A lone tryptophan sits beside a tyrosine and two phenylalanines on the strands of the target, a bacterial cold-shock protein, forming an aromatic patch bordered by loops. The binder is a nanobody directed at this patch.

Target sequence: MAQGTVKWFKAEKGYGFLAQEDPTAPDVFVHYSAIQTEGYRTLEDGQRVQFDISDGPKGPQAENVVPL

Starting nanobody: QLQLVETGGGLVKPGGSLRLSCVVSGFTSGGLFMAWVRQAPGKELEWVSSILLIVGETYYEDSVKGRFTISTDNAKNTLYLQMSSLKPEDTAVYYCARTGRYAPSNIGLYDHWGQGTQVTVSS

A model of the two together, with the target as the first chain:
């Protein structure tokens, strides 16, 4: 369980990136399907979020992304 | 230990083509972007092209758009730069670089670098 902020999210691309609280940690890819909100699945730049990180060969990916 | 090794440089005439390769060895977890960066004699490092690994999105410096193509072969852990319509201005040492940061063109965020391969475009 990690927390961070949305660096950017582009609805037309269906993905974006999260900055982790630890400034030395990598940025985390977020696909729109990982966003857990009632209804509209999008994020806004600078929005605080809570999420899980799944590590993979192409880098970390966010799961279970919840706005805070 | 993560290592990046560039190959494929050489001497080529104007209008010619060349393909650079960058073999990535060691465990590569945490990589987000890879890039090609060049340094002409007496000049600063210049970003050339990048690829966002997870989705394959590519980025190019304006002077190389339409002439250079960045790509990857994940099965071989290799990054490529296909260069065509080469000009004397493309003469430089070409470096392969990698970062875990979102960095389409900001070379200051790249923290793993190869040793470079020389490309010389000359009559």
């Amino acid at each position: 369980m990690a927390q961070g902020t949305v660096k950017w999210f582009k609805a037309e691309k269906g993905y974006g990136f999260l900055a982790q609280e630890d400034p030395t940690a990598p940025d985390v890819f977020v696909h729109y399907s990982a966003i857990q909100t009632e209804g509209y699945r999008t994020l806004e730049d600078g929005q605080r979020v809570q999420f899980d990180i799944s590590d993979g060969p192409k880098g970390p990916q966010a799961e279970n992304v919840v706005p805070l | 230990q993560l290592q990046l090794v560039e190959t494929g440089g050489g001497l080529v005439k104007p209008g010619g083509s060349l393909r650079l390769s960058c073999v990535v060895s060691g465990f590569t977890s945490g990589g987000l972007f890879m890039a090609w960066v060049r340094q002409a004699p007496g000049k600063e490092l210049e970003w050339v092209s990048s690829i966002l690994l997870i989705v394959g999105e590519t980025y190019y410096e304006d002077s190389v758009k339409g002439r250079f193509t960045i790509s990857t072969d994940n099965a071989k852990n290799t990054l490529y730069l296909q260069m065509s319509s080469l000009k004397p201005e493309d003469t430089a040492v070409y470096y392969c670089a990698r970062t875990g940061r979102y960095a389409p063109s900001n070379i200051g965020l790249y923290d793993h670098w190869g040793q470079g391969t020389q490309v010389t475009v000359s009559s």

All structures and outcomes here are a model's predictions, plausible but never measured. Numbering is sequential along each chain, with no antibody scheme. Every swap is made in the binder, and each variant is compared with the parent, the best design so far.

Binder Glu57, in CDR2, forms a salt bridge with target Lys13 and a hydrogen bond with Tyr15. What does Glu57Asp do?

Prediction: Computed binding goes down, and no reliable pose emerges. Aspartate keeps the charge but may be too short in this parent.

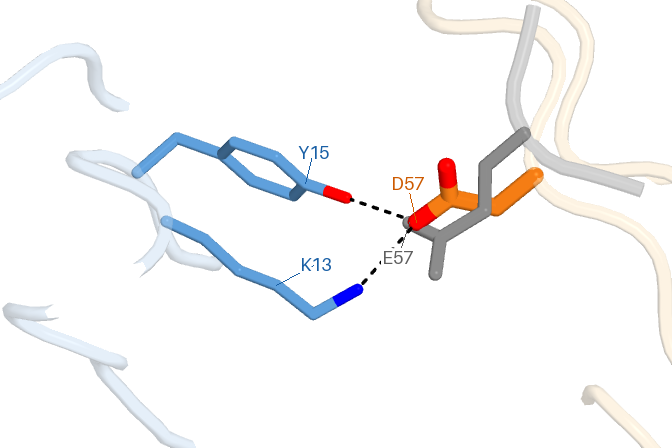
Glu57Asp, with the old side chain gray, the new one orange, and target Lys13 and Tyr15 blue. These views use one predicted model apiece and draw its polar contacts as dashes; the discussion ignores those that don't recur across predictions.

Gly100, in CDR3, makes a backbone-to-backbone hydrogen bond with target Asp27. How does Gly100Leu fare?

Prediction: Predicted binding is improved, and this variant becomes the parent. Leucine keeps the bond and rests against target Pro26, probably burying nonpolar surface that glycine leaves open.

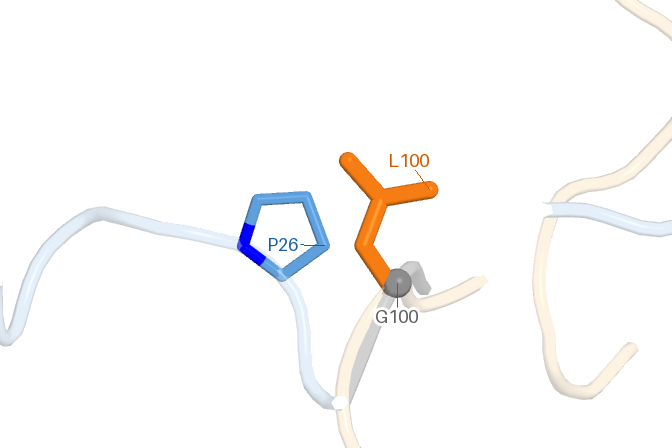
Gly100Leu beside target Pro26.

Leu32, in CDR1, touches target Phe17. What follows from Leu32Tyr?

Prediction: Computed binding goes down. Tyrosine touches target Phe17, Asp27, Val28, Phe29, Gly59 and Pro60, hydrogen-bonding to the backbones of Asp27, Phe29 and Pro60. These richer contacts do not explain the loss.

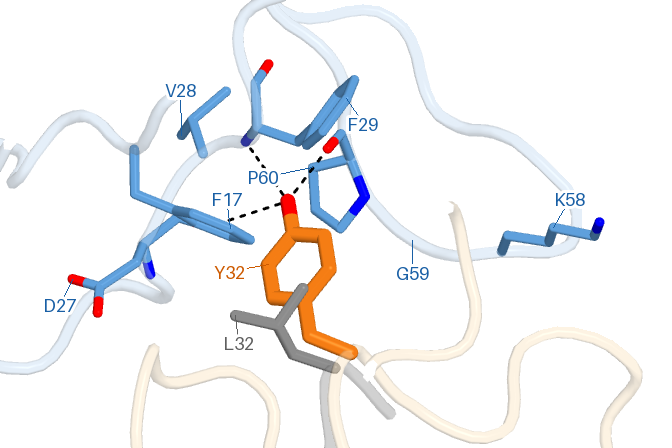
Leu32Tyr among target Phe17, Asp27, Phe29 and Pro60.

In CDR2, Leu52 touches target Phe17; Ile54 meets target Phe29, Lys58 and Gln61; and Glu57 holds target Lys13 and Tyr15. What about Leu52Ile + Ile54Phe + Glu57Asp?

Prediction: Predicted binding is greatly improved, and all three swaps carry forward. Ile52 adds target Tyr15, Phe54 adds target Gly59 and Pro60, and Asp57 keeps both polar links. Binder Leu32 now also reaches target Asp27, Gly59 and Pro60. Closer packing may be responsible, though this variant isolates no swap. A swap that loses alone, like Glu57Asp, can belong to a favorable combination.

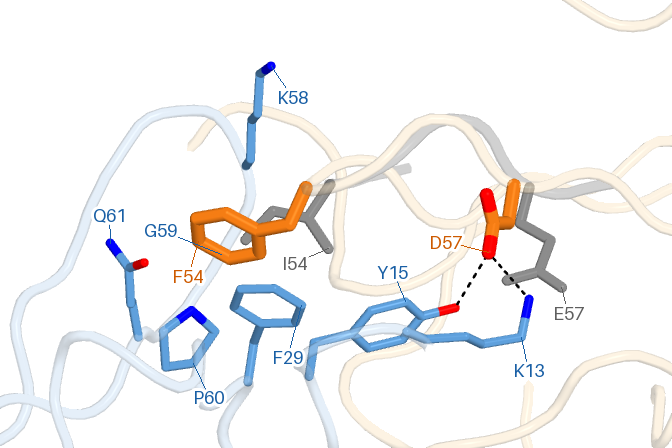
Ile54Phe and Glu57Asp with target Lys13, Tyr15, Phe29 and Lys58 to Gln61.

In this parent, CDR1's Phe33 lies against target Phe17. How does Phe33Met compare?

Prediction: Computed binding goes up, so Met33 is kept. It has no lasting target contact, while binder Arg101 gains one with target Asp27. The benefit may be indirect, through how the binder's loops settle.

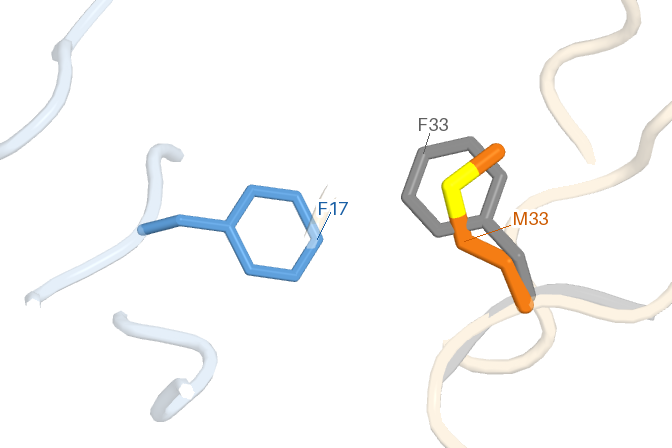
Phe33Met near target Phe17.

Besides touching target Asp27, CDR3's Arg101 hydrogen-bonds to the backbone of target Pro23. What happens with Arg101Pro?

Prediction: Predicted binding is sharply reduced, with no dependable pose. Proline cannot donate hydrogen bonds, and its ring may distort the backbone where both neighbors bond to target Asp27.

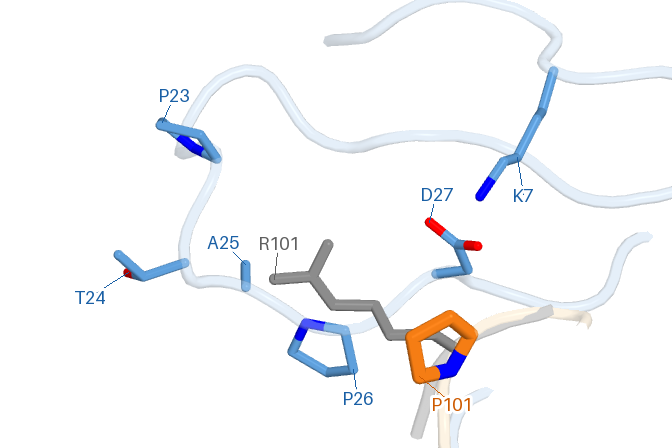
Arg101Pro with target Lys7 and Pro23 to Asp27.

Binder Leu32 touches target Phe17, Asp27, Gly59 and Pro60, and CDR2's Leu53 touches target Lys58. CDR3's Tyr102 lies against target Trp8 and Phe17, its backbone bonded to Asp27. What does Leu32Asn + Leu53Ile + Tyr102Phe do?

Prediction: Computed binding goes far down. Ile53 and Phe102 preserve the old contacts. Asn32 keeps target Phe17 and bonds to the Asp27 backbone, but leaves Gly59 and Pro60. Lost nonpolar packing is a plausible cause, though the swaps cannot be separated.

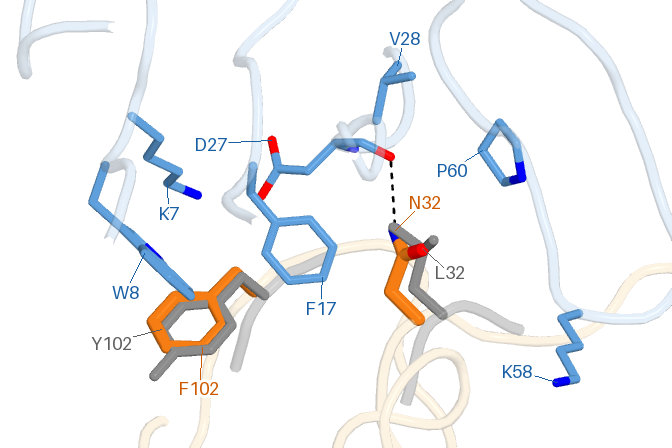
Leu32Asn and Tyr102Phe with target Trp8, Phe17, Asp27 and Pro60.

Gly31, in CDR1, shares a backbone hydrogen bond with target Gly59. Binder Arg101 engages target Pro23 and Asp27, and binder Tyr102 engages target Trp8, Phe17 and Asp27. How does Gly31Thr + Arg101Tyr + Tyr102Trp fare?

Prediction: Predicted binding is reduced. Trp102 retains the contacts, and Tyr101 bonds to the backbone of target Thr24 while lying along Ala25 to Asp27. Thr31 loses the backbone bond and only grazes target Lys58 and Gly59, and binder Leu32 loses Gly59. A loosened CDR1 may outweigh the new contacts.

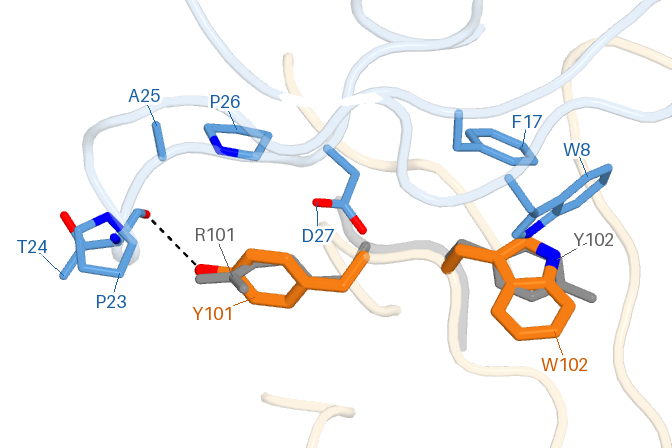
Arg101Tyr and Tyr102Trp with target Trp8, Phe17 and Pro23 to Asp27.

Binder Leu32 spans target Phe17, Asp27, Gly59 and Pro60. What comes of Leu32Phe?

Prediction: Computed binding goes down steeply. The ring keeps only target Phe17 and Asp27, although binder Ser29 gains target Pro57. Phenylalanine is probably too bulky to fit between strands and loop as leucine does.

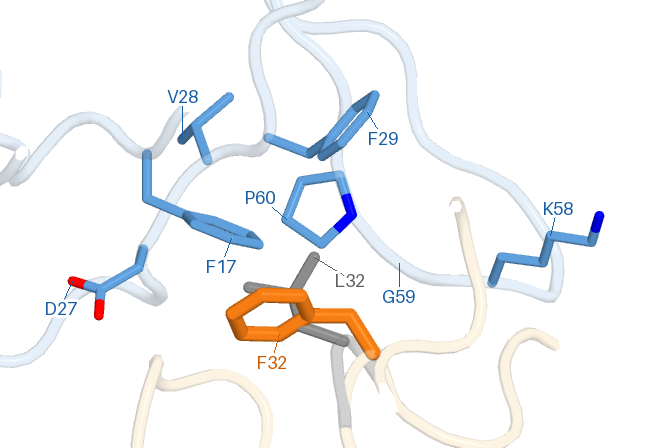
Leu32Phe among target Phe17, Asp27, Gly59 and Pro60.

With binder Leu32 now bridging those strands and that loop, what does Leu32Tyr do in the current parent?

Prediction: Predicted binding is greatly reduced. Tyrosine touches only target Gly59. Its contacts differ widely between parents, yet it loses in both, suggesting that an aromatic ring suits this space poorly.

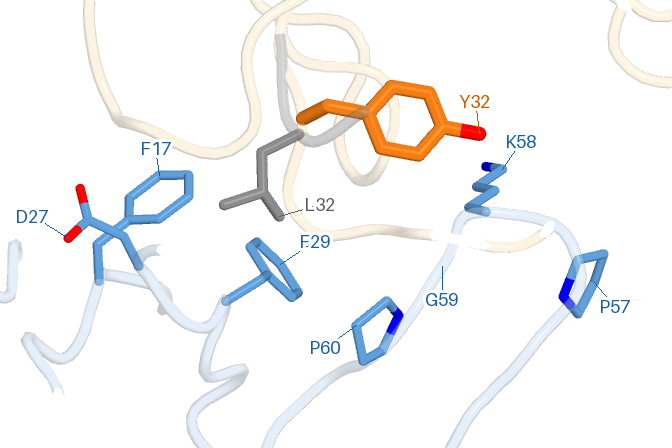
Leu32Tyr with target Phe17, Asp27 and Pro57 to Pro60.

Binder Phe54 covers target Phe29 and Lys58 to Gln61. What is the effect of the reversal Phe54Ile?

Prediction: Computed binding goes down. Isoleucine loses target Gly59 and Pro60, as does binder Leu32, and binder Leu53 leaves target Lys58. This isolates a contribution from Phe54, whose ring seems to hold the target loop against neighboring binder residues.

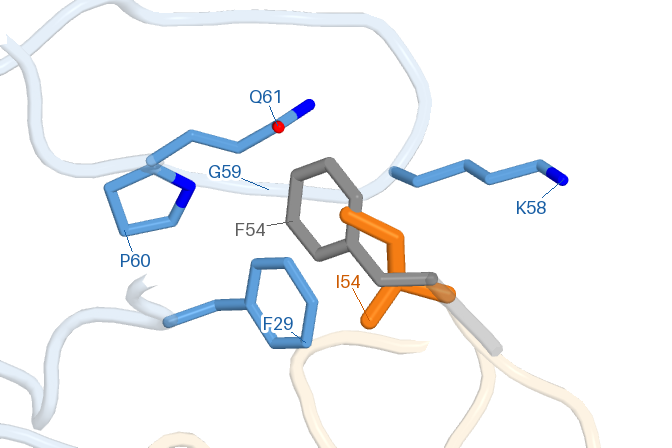
Phe54Ile with target Phe29 and Lys58 to Gln61.

The surface under binder Phe54 includes both aromatic Phe29 and polar Gln61 of the target. How does Phe54Arg compare?

Prediction: Predicted binding is strongly reduced. Arginine touches target Phe29 and Lys58 and hydrogen-bonds to Gln61 and the backbones of Lys58 and Gly59. Binder Leu32 and Leu53 again lose their loop contacts. The new bonds probably cannot repay the lost packing and the cost of a positive charge near target Lys58.

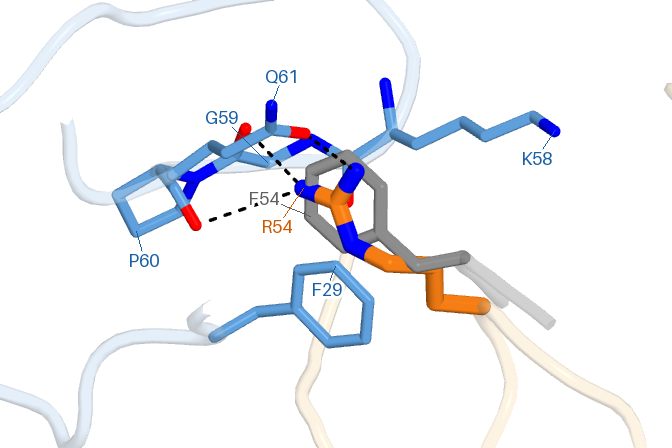
Phe54Arg with target Phe29 and Lys58 to Gln61.

Val55, in CDR2, nestles against target Tyr15 and Phe29. What happens with Val55Trp?

Prediction: Computed binding goes far down, and the binder cannot be placed reliably. Tryptophan likely overfills the space beside these rings.

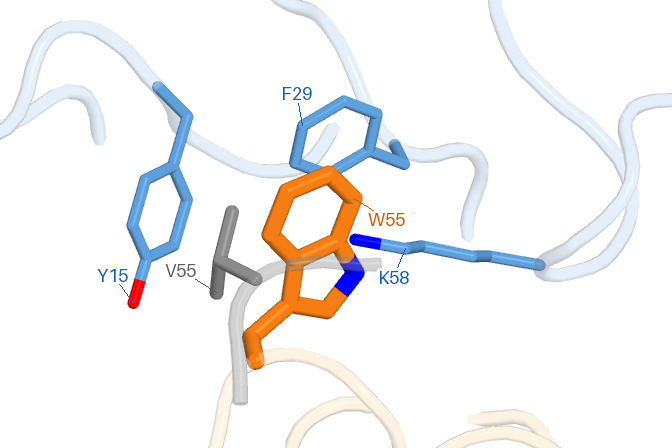
Val55Trp with target Tyr15, Phe29 and Lys58.

In CDR1, Thr28 brushes target Gly56 and Pro57, and Gly30 shares a backbone bond with target Pro57. Binder Tyr102 meets target Trp8, Phe17 and Asp27. What about Thr28Gln + Gly30Leu + Tyr102Leu?

Prediction: Predicted binding is much reduced. Leu102 keeps the old contacts and adds target Lys7, but neither Gln28 nor Leu30 holds the target. Binder Leu32 loses target Gly59 and binder Leu53 loses target Lys58, to which binder Phe54 gains a backbone bond. Losing glycine may reshape CDR1, though the other swaps could share the blame.

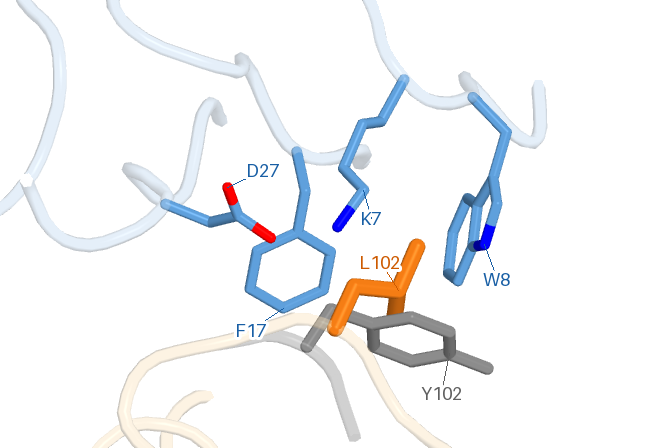
Tyr102Leu with target Lys7, Trp8, Phe17 and Asp27.

Ser29, in CDR1, skims target Gly56, Pro57 and Gly59. What does Ser29Tyr do?

Prediction: Predicted binding is essentially unchanged, and the parent stays. Tyrosine leans on target Pro57, perhaps too near the rim to matter.

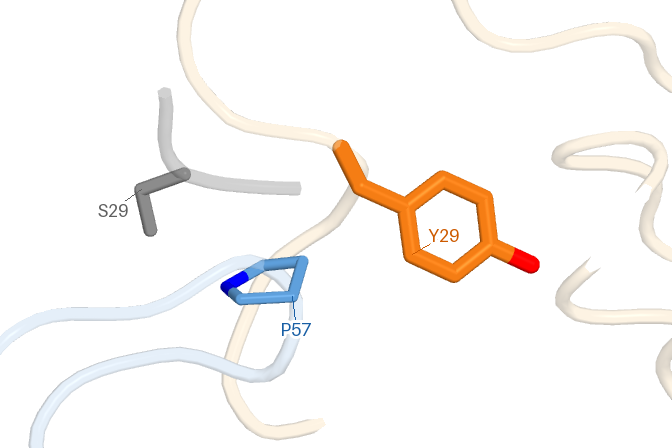
Ser29Tyr beside target Pro57, with the old binder laid onto the new pose.

Binder Phe54 covers target Phe29 and Lys58 to Gln61, binder Val55 meets target Tyr15 and Phe29, and binder Leu100 engages target Pro26 and Asp27. How does Phe54Ile + Val55Phe + Leu100Glu fare?

Prediction: Computed binding goes down heavily, leaving no trustworthy pose. Phe54Ile is unfavorable alone; crowding at position 55 and a negative charge near target Asp27 may add to the cost.

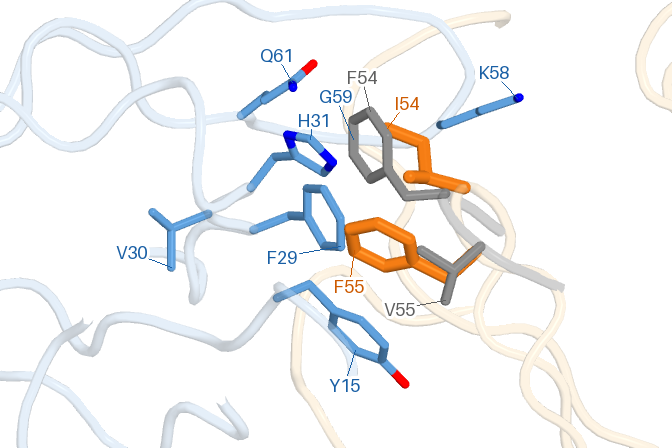
Phe54Ile and Val55Phe laid onto the parent's pose, near target Tyr15, Phe29, Lys58 and Gln61.

Binder Leu100 rests on target Pro26 and bonds to the Asp27 backbone. What follows from Leu100Ile?

Prediction: Predicted binding is reduced. Both interactions persist, so the contacts do not explain it. Branching closer to the backbone may fit less comfortably.

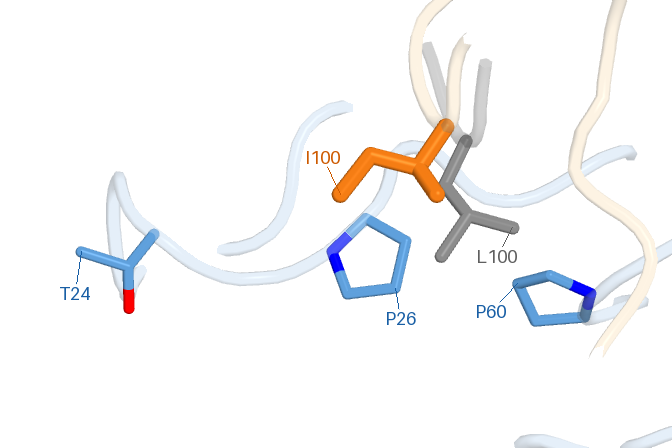
Leu100Ile with target Thr24, Pro26 and Pro60.

Binder Val55 sits against target Tyr15 and Phe29. How does Val55Met compare?

Prediction: Computed binding goes down. Methionine touches the same rings, and binder Ser29 gains target Pro57, so the contacts give no clear reason. Compact valine may simply fit better than any of the larger residues tried.

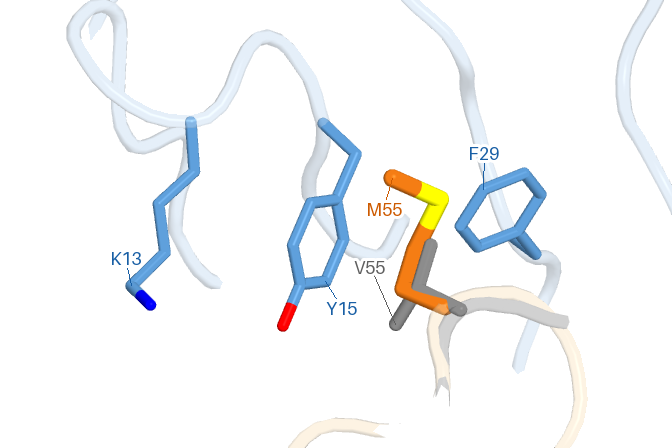
Val55Met with target Lys13, Tyr15 and Phe29.

The best design carries Phe33Met + Leu52Ile + Ile54Phe + Glu57Asp + Gly100Leu. Its predicted binding is greatly improved over the start, and its interface is modelled with confidence.

Final nanobody: QLQLVETGGGLVKPGGSLRLSCVVSGFTSGGLMMAWVRQAPGKELEWVSSIILFVGDTYYEDSVKGRFTISTDNAKNTLYLQMSSLKPEDTAVYYCARTLRYAPSNIGLYDHWGQGTQVTVSS

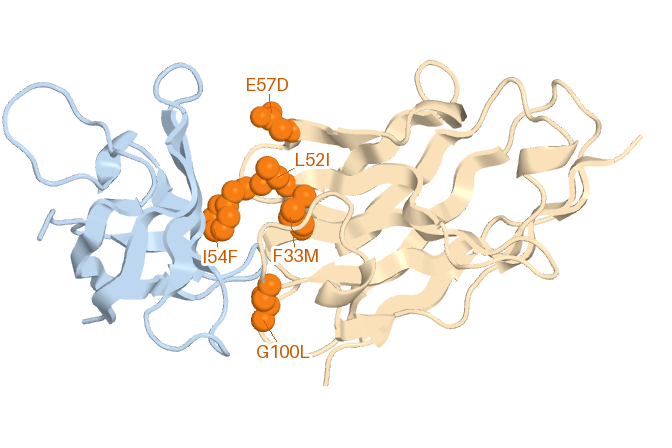
The final complex, with the target pale blue, the binder pale orange, and side chains that differ from the start as orange spheres.

The predictions favor closely fitted nonpolar side chains against this target's aromatic strands and flanking loops. The clearest binder preferences are leucine at 32, bridging target Phe17 and Pro60; phenylalanine at 54, over target Phe29 and Lys58 to Gln61; compact valine at 55, against target Tyr15 and Phe29; and leucine at 100, on target Pro26. Methionine is favored over phenylalanine at 33, apparently indirectly.

Less directly tested support comes from binder Gly30 and Gly31, bonded to the target loop's backbone, from packing by Ile52 and Leu53, and from Tyr102 on target Trp8 and Phe17. Binder Asp57 and Arg101 supply polar links.

The predictions argue against rings at 32, bulk at 55, arginine at 54, proline at 101, and combinations that replace the two CDR1 glycines. Extra contacts alone do not ensure better computed binding, especially when a swap pulls its neighbors off the target.